Reading mutations in a nanobody against alkaline shock protein 23

The binder covers a patch of alkaline shock protein 23, from an Erysipelotrichia bacterium, where strands bearing charged, polar and aromatic side chains meet loops and an acidic helical stretch. The binder is a nanobody of 117 residues, and both chains are numbered sequentially, with no antibody numbering scheme. All structures and outcomes here are computed, not measured, and real binding may differ.

Target sequence: METKSKTKTKPITSNEKKSDKPLTIKPVTIKELIAAIGKIALSCYGVTKLQSKHLYELNKKNMNLDDSIEVSYRPDKTYNFRVYISIAPQLKLTEVLSEVQKRIKYEIEMAYKIKIRKIDVYAQNIE

Starting binder: EVQLVESGGGLVQPGGSLRLSCAASGGDFGLGSMGWFRQAPGKEREFVAAIKPSDGKTAYADSVKGRFTISADNSKNTAYLQMNSLKPEDTAVYYCAKARSPNTLDWGQGTLVTVSS

Predicted complex (target, then binder):
């Protein structure tokens, strides 16, 4: 005789039920974060554009915000971000990168009430 | 560093299906693109499919579009390549790859797929 009470992993149907109700306020999406991070990065002094050199951009001809910014939502409910940028010539690299990192952390945590664990900012070009 | 372990290769008849898996450990799975390349005997390695785990964006080589589907399960740090309607031309060693950083690519050891009557 075998009791299967331990196989109770019924996923609670995730969510939305509602063709007859107004949409509830939804949590921030990865796409919203990518857009916000890109906007902040492009507004920083010394950043000329978002830049990506991912090995798998075989059929892409542009580097839009979605390709230059990566967001990882971690099991501990914190976020890691990775941002690829180009920087204007004759600037101090570390100052530009640090400012981008600081502004993203401050503005995103203020706007979305999330916890950011790490922000990696890579300068891939000077132009 | 990221360590990648592929599995799921084997011998299958034309028209058949296989699912490849690539389990990643180390690093952050949600950062960096991940994908598959393949190399048939005597040929150059070629791109097959890629996914960005952070937003789910995918890309495919023209030769596999409509037949192969790449996916990722971020909770398991694993990417999958579902290969349907296999042809003898798909015979190759399939390598998983993941971009750890902009200039650093980690590779699996490869898994052999043979499509033959």
């Amino acid at each position: 005789m075998e009791t299967k009470s331990k196989t109770k992993t019924k996923p609670i149907t995730s969510n939305e039920k509602k063709s007859d109700k107004p949409l509830t306020i939804k949590p921030v999406t990865i796409k919203e974060l990518i857009a916000a991070i890109g906007k902040i990065a492009l507004s920083c002094y010394g950043v000329t554009k978002l830049q990506s050199k991912h090995l798998y951009e075989l059929n892409k001809k542009n580097m839009n915000l979605d390709d230059s910014i990566e967001v990882s939502y971690r099991p501990d409910k914190t976020y890691n971000f990775r941002v690829y940028i180009s920087i204007a010539p004759q600037l101090k690299l570390t100052e530009v990168l640090s400012e981008v990192q600081k502004r993203i952390k401050y503005e995103i945590e203020m706007a979305y009430k999330i916890k950011i664990r790490k922000i990696d900012v890579y300068a891939q070009n000077i132009e | 560093e990221v360590q990648l372990v592929e599995s799921g290769g084997g011998l299958v008849q034309p028209g058949g299906s296989l699912r490849l898996s690539c389990a990643a450990s180390g690093g952050d799975f949600g950062l960096g693109s991940m994908g598959w390349f393949r190399q048939a005997p005597g040929k150059e390695r070629e791109f097959v499919a890629a996914i960005k785990p952070s937003d789910g964006k995918t890309a495919y080589a023209d030769s596999v579009k409509g037949r192969f589907t790449i996916s990722a399960d971020n909770s398991k740090n694993t990417a999958y390549l579902q290969m349907n309607s296999l042809k003898p031309e798909d015979t190759a060693v399939y390598y998983c790859a993941k971009a750890r950083s902009p200039n650093t690519l980690d590779w699996g050891q490869g898994t052999l797929v043979t499509v033959s009557s």

Each mutant is built on the baseline, the best design up to that point, and compared with it.

Were the binder to carry L31→V, R100→K and L105→G, how would it fare? Likely far worse, with no reliable placement on the target. In the baseline, L31 in CDR1 rests on target E70, S72, N80 and R82, while R100 in CDR3 makes a backbone hydrogen bond with target R82. L105 has no stable contact. Valine's shorter reach may matter, but the three effects cannot be separated.

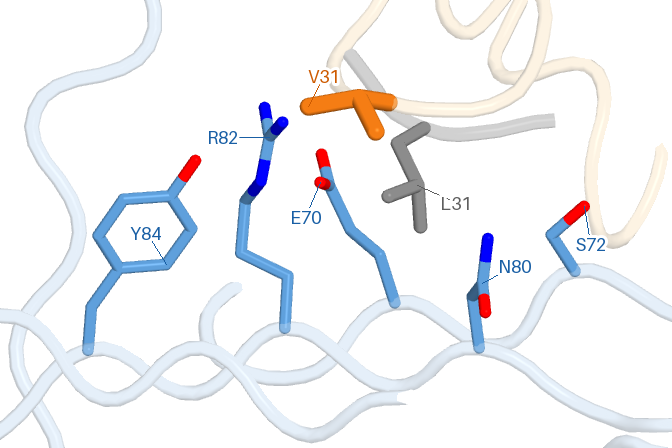
L31→V overlaid on the baseline pose near target E70, S72, N80 and R82, with the old side chain gray, the new one orange and target residues blue. Here and below, any dashes link polar atoms that lie close in one sampled model; a bond that most other predictions lack is treated as absent in the text.

Is P102→R likely to harm binding? Yes, it is predicted to. The CDR3 proline lies against target Y84 and Y122, whereas arginine only grazes target K53 and Y122. Losing a compact ring from these aromatic surfaces probably explains the cost in this pose.

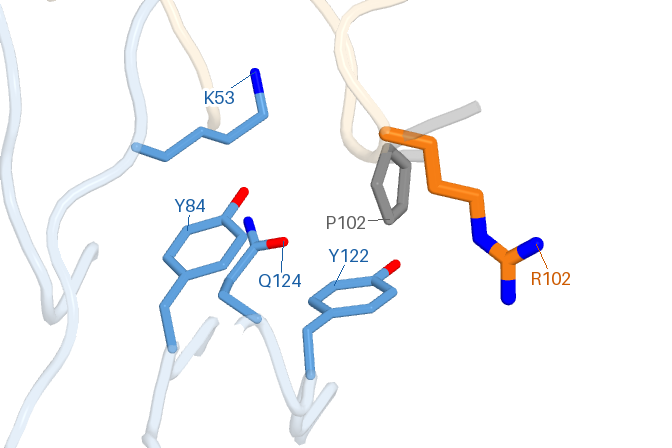
P102→R with target K53, Y84, Y122 and Q124.

Would the S33→L mutant bind better or worse than the baseline? Far worse, by prediction, and its position becomes uncertain. S33 in CDR1 only brushes target H54, so little direct contact is at stake. A branched, nonpolar side chain may fit poorly in this arrangement.

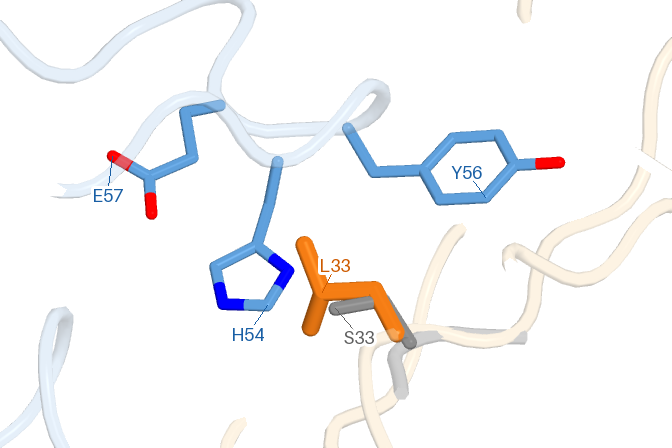
S33→L overlaid on the baseline pose near target H54, Y56 and E57.

Do G32→S, S33→P and R100→Q affect binding? They seem to: predicted binding weakens sharply, and no convincing complex forms. The baseline has backbone hydrogen bonds between G32 and target E70 and between R100 and target R82. Replacing glycine and putting proline beside it could reshape CDR1, though the R100 change may contribute too.

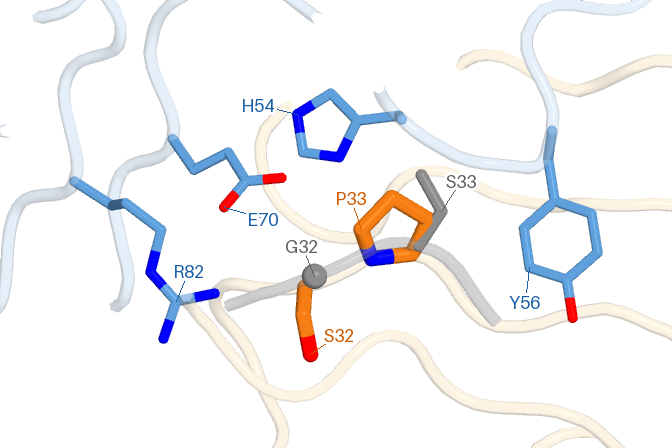
G32→S and S33→P overlaid on the baseline pose near target H54, Y56, E70 and R82.

Is this a worse binder after S33→Y, D55→F and K98→A? Yes, it is expected to bind worse. Y33 reaches target L58 and L65, and F55 in CDR2 settles against target K31 and I34, where aspartate only skimmed I34. Binder S54 gains a hydrogen bond to the backbone of target V71, while position 98 has no stable contact either way. These added contacts do not explain the decline.

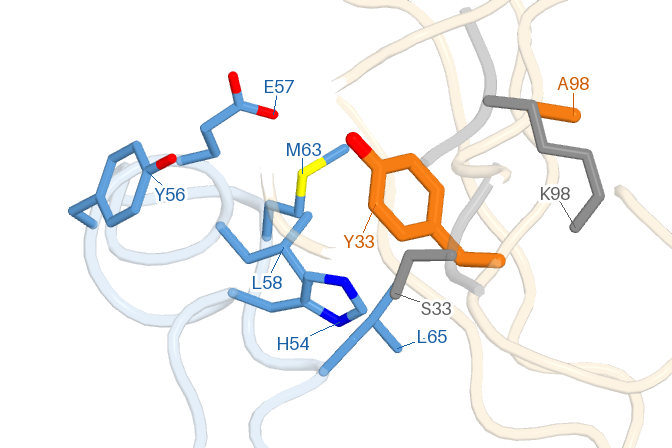
S33→Y and K98→A with target H54, Y56, L58 and L65.

How would a binder with D28→Q, L31→Y and A97→L fare? Likely far worse, without a dependable pose. D28 in CDR1 hydrogen-bonds to target S72 and N80 and forms a salt bridge with target R74, which neutral glutamine cannot reproduce. Tyrosine may also crowd the site of L31. A97 makes no lasting target contact, but an indirect effect is possible.

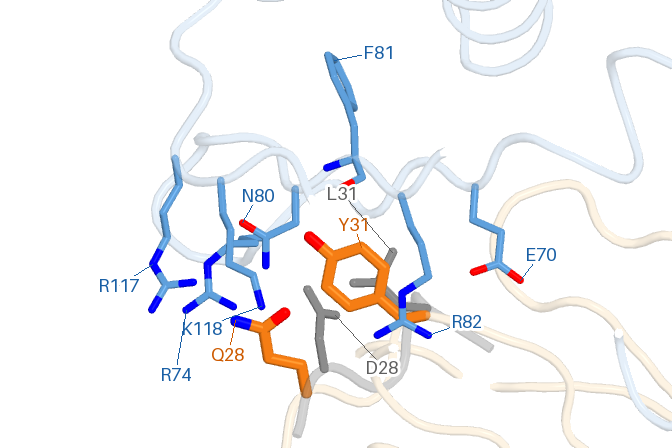
D28→Q and L31→Y overlaid on the baseline pose near target E70, R74, N80 and R82.

Is P102→F likely to be harmful? Yes, severely so in the prediction, which finds no settled binding position. Phenylalanine might seem a natural partner for target Y84 and Y122, but it is larger than proline and does not constrain the backbone in the same way. The starting fit may depend on proline's shape.

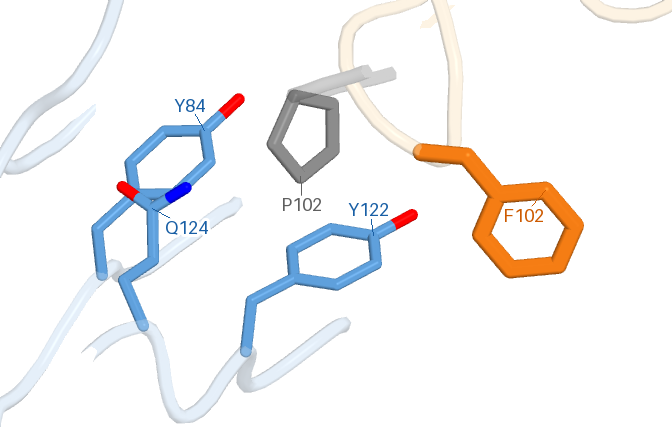
P102→F overlaid on the baseline pose near target Y84, Y122 and Q124.

Would the mutant with D55→N, K57→R and P102→R bind better or worse? Better, as modelled, and it becomes the baseline. N55 hydrogen-bonds to target D67 and the backbone of D66. R57 keeps lysine's salt bridge to target D67 and adds packing against that residue and Y56, while R102 only grazes target Q124. The pose shifts: binder S33 gains a hydrogen bond to target H54, binder A59 meets target Y56, and binder K52 loses its salt bridge to target D67. Since P102→R alone was unfavorable, the gain probably comes from CDR2, which sheds a negative charge near two target aspartates.

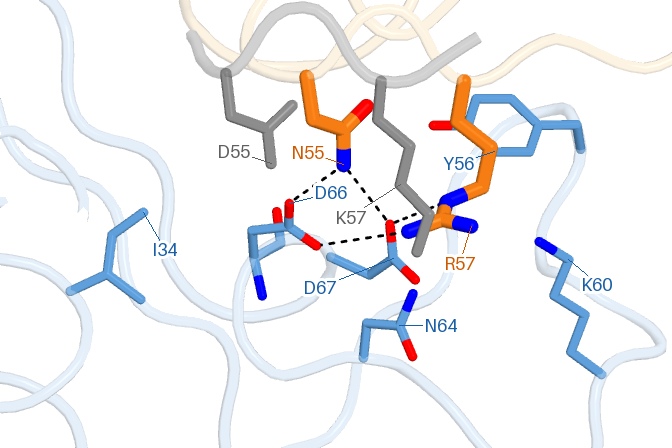
D55→N and K57→R with target Y56, N64, D66 and D67.

Do G30→S, K52→R and R57→K change how the binder binds? Apparently so: predicted binding weakens. Position 30 only brushes target S72 either way. R52 keeps the salt bridge that K52 now makes with target E70, and hydrogen-bonds to target S52, H54, Y56 and the D67 backbone. K57 pairs with target D66 and D67 but loses arginine's packing on Y56 and D67. That loss may outweigh the extra polar bonds, though no mutation is isolated.

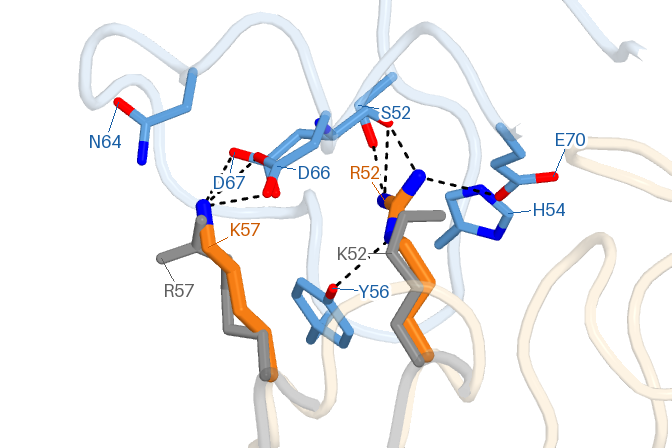
K52→R and R57→K with target S52, H54, Y56, D66, D67 and E70.

Is this a worse binder after N103→Y? No, it is predicted to bind about the same, and the baseline stays. The CDR3 tyrosine lies against target K53, which asparagine hardly reached, but the hydrogen bond from binder S33 to target H54 disappears. The two changes may cancel.

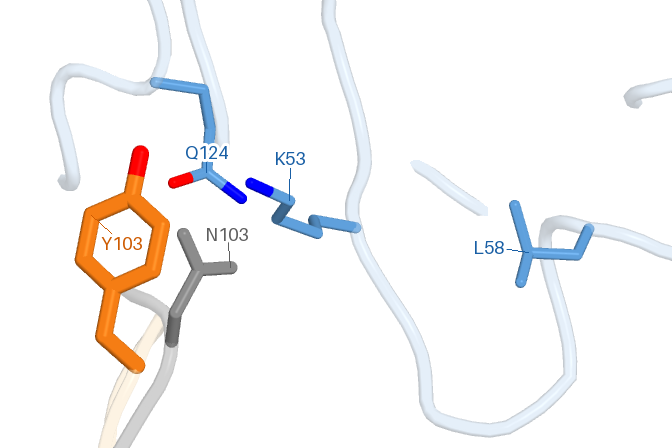
N103→Y with target K53, L58 and Q124.

Were the binder to carry D28→K, S33→W and N103→F, how would it compare? Likely far worse, with no trustworthy placement. Lysine puts a positive charge where D28 paired with target R74, and tryptophan replaces a small serine fitted against target H54 and Y56. These seem likelier causes than F103 near target K53, since the similar tyrosine was tolerated there.

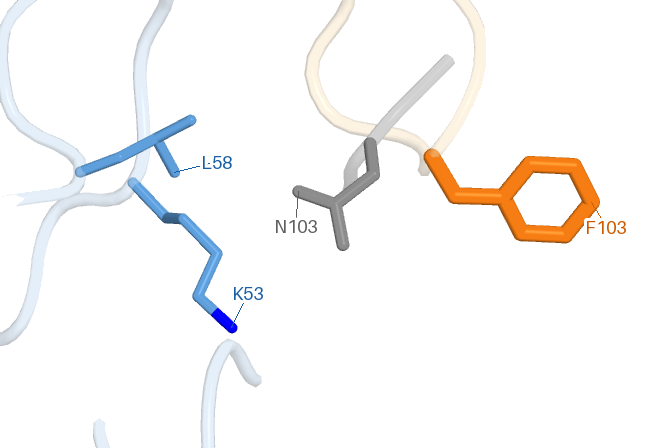
N103→F overlaid on the baseline pose near target K53 and L58.

Is G32→L likely to hurt binding? Yes, greatly: this single mutation leaves no reliable predicted complex. G32 hydrogen-bonds to target E70 through the backbone, so the loop must approach closely. A leucine side chain could obstruct that approach or disfavor a backbone shape that glycine adopts easily.

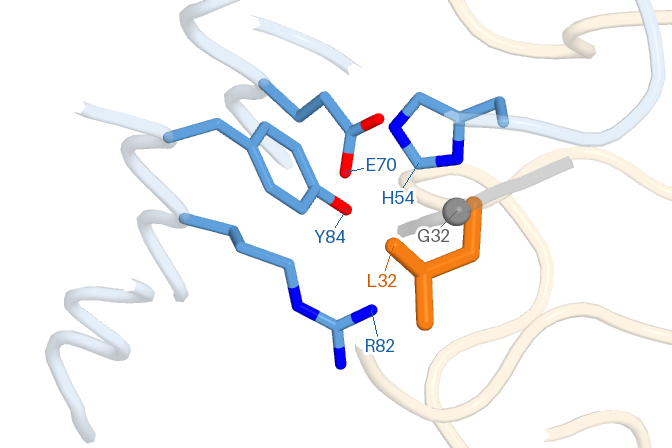
G32→L overlaid on the baseline pose near target H54, E70, R82 and Y84.

Would the mutant with G30→I, I51→L and N55→S bind better or worse? Better, by prediction, and all three mutations enter the baseline. I30 rests on target S72, which glycine scarcely reached. L51 loses a faint contact with target Y56, and S55 gives up the hydrogen bonds to target D66 and D67. Binder F47 takes over from R57 in packing against target Y56. The added surface at position 30 is a plausible source of the gain, but it is not tested alone.

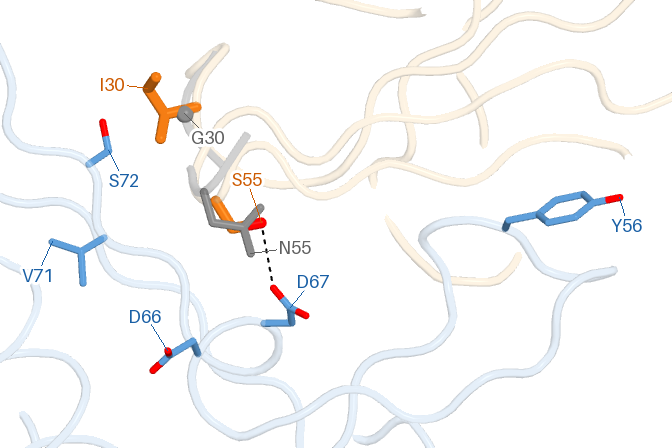
G30→I and N55→S with target Y56, D66, D67, V71 and S72.

Do I30→F, G32→Y and R102→S affect binding? They appear to: predicted binding falls steeply and the pose becomes uncertain. In this baseline, I30 lies on target S72 and R102 on target Q124. Given the result with leucine, tyrosine at 32 could be enough to disrupt the backbone bond to target E70, so little can be concluded about the other two.

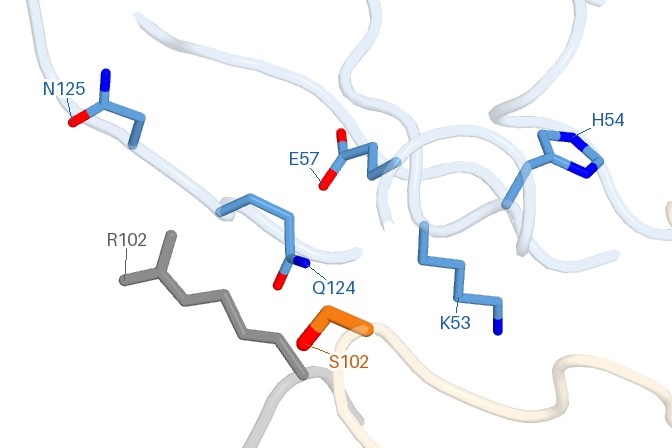
R102→S with target K53, H54, E57, Q124 and N125.

Is this a worse binder after G32→R, S33→N and S101→D? Yes, it is expected to be far worse, with no clear docking position. S33 only lightly touches target H54 and L55, as S101 does target Y122. Arginine could in principle pair with target E70, but it again replaces the glycine bonded to that residue, which is the likeliest difficulty.

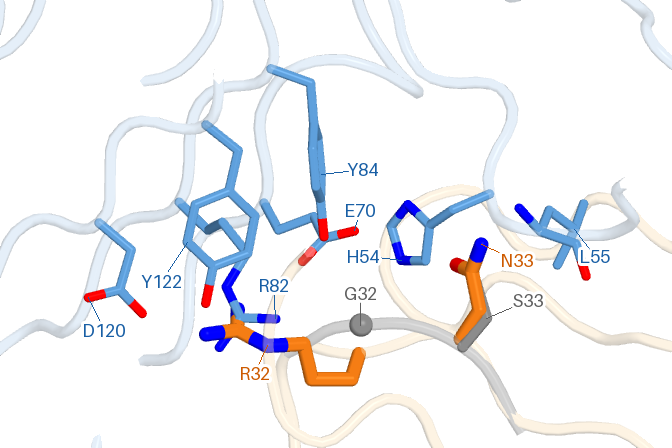
G32→R and S33→N overlaid on the baseline pose near target H54, L55, E70 and R82.

How would the binder fare with L31→D, S54→Y and R102→T? Likely far worse, with no credible pose. L31 packs against target E70, S72 and R82, and aspartate would trade that nonpolar surface for a negative charge beside E70. Tyrosine could crowd the spot where binder S54 meets the same glutamate, and threonine may not reach target Q124 as R102 does. Any of these could contribute.

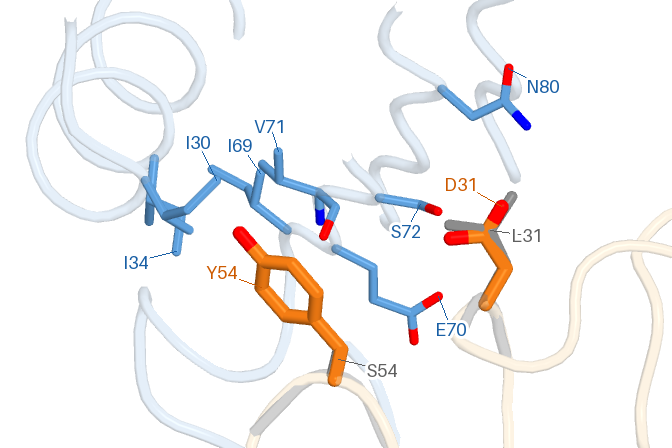
L31→D and S54→Y overlaid on the baseline pose near target E70, V71, S72 and N80.

Is S55→N likely to harm binding? No, it is predicted to help, and it joins the baseline. Serine has no stable target contact, whereas asparagine hydrogen-bonds to target D66, its backbone and D67, and also packs against D66. The longer, neutral amide seems well suited to donating hydrogen bonds to this acidic pair. The earlier gain with N55→S therefore probably came despite that mutation.

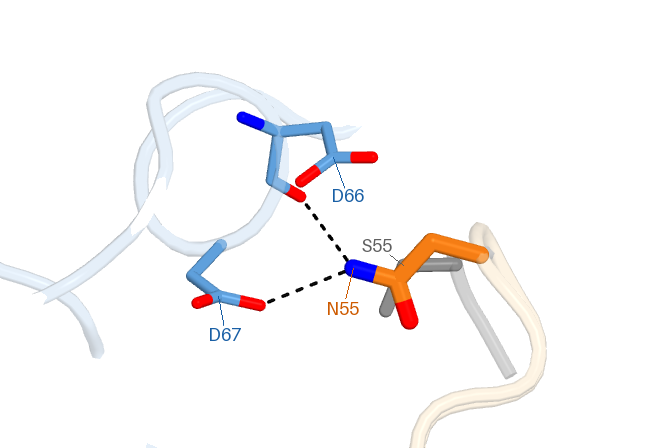
S55→N with target D66 and D67.

Would the mutant with L31→I, S33→A and S101→F bind better or worse? Far worse, as modelled, and it cannot be placed with confidence. In this baseline, L31 sits on target E70, S72 and R82, S33 on target H54 and L55, and S101 on target Y122. Isoleucine branches closer to the backbone, alanine lacks a hydroxyl and phenylalanine adds bulk. Each could disturb a close fit, and none can be singled out.

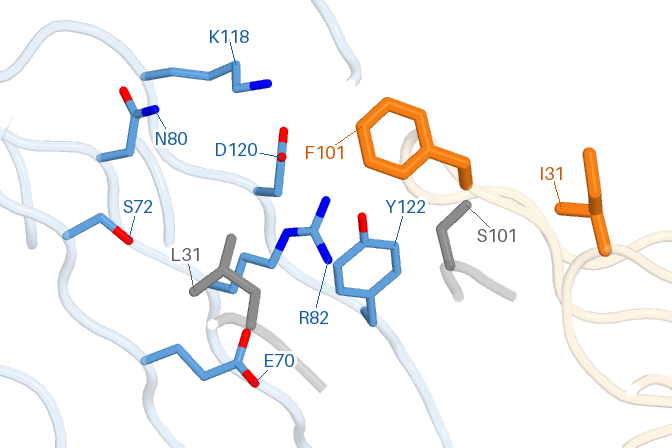
L31→I and S101→F with target E70, S72, R82, D120 and Y122.

The best design overall is the baseline reached with S55→N. It differs from the start by G30→I, I51→L, D55→N, K57→R and P102→R, and is predicted to bind far better, with a confidently modelled interface.

Final binder: EVQLVESGGGLVQPGGSLRLSCAASGGDFILGSMGWFRQAPGKEREFVAALKPSNGRTAYADSVKGRFTISADNSKNTAYLQMNSLKPEDTAVYYCAKARSRNTLDWGQGTLVTVSS

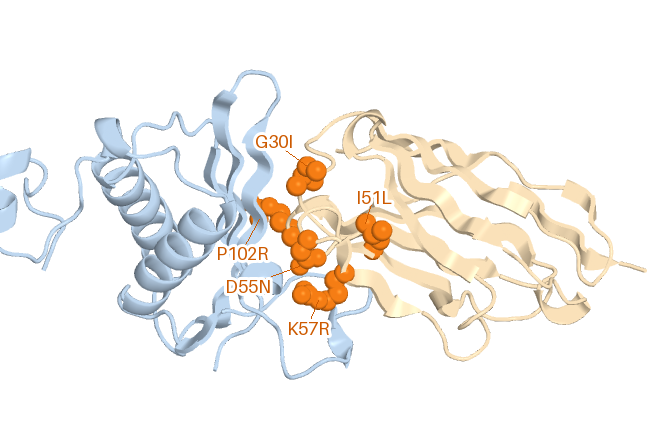
The whole final complex, with the target pale blue, the binder pale orange and side chains that differ from the start as orange spheres.

Against this target, the predictions favor a CDR1 that lies closely along the strands. Binder D28 supplies a negative charge for target R74 and hydrogen bonds for target S72 and N80, I30 and L31 provide nonpolar packing, and G32 bonds through the backbone to target E70, with S33 beside target H54 and L55. Single mutations support glycine at 32 and serine over leucine at 33, while the evidence for positions 28, 30 and 31 comes from combinations.

In CDR2, the predictions favor hydrogen-bond donors and positive charges: N55 for target D66 and D67, K52 for target E70 and R57 for target D67, with N55 the best supported. Around these, binder F37, A50 and L105 pack on target L55, binder S101 on target Y122 and binder N103 on target K53, where tyrosine serves about as well.

The modelled results argue against replacing G32, adding bulk at 33, losing the charge at 28, reshaping L31 or changing P102 on its own in the starting pose. They also suggest that extra contacts alone need not improve a design.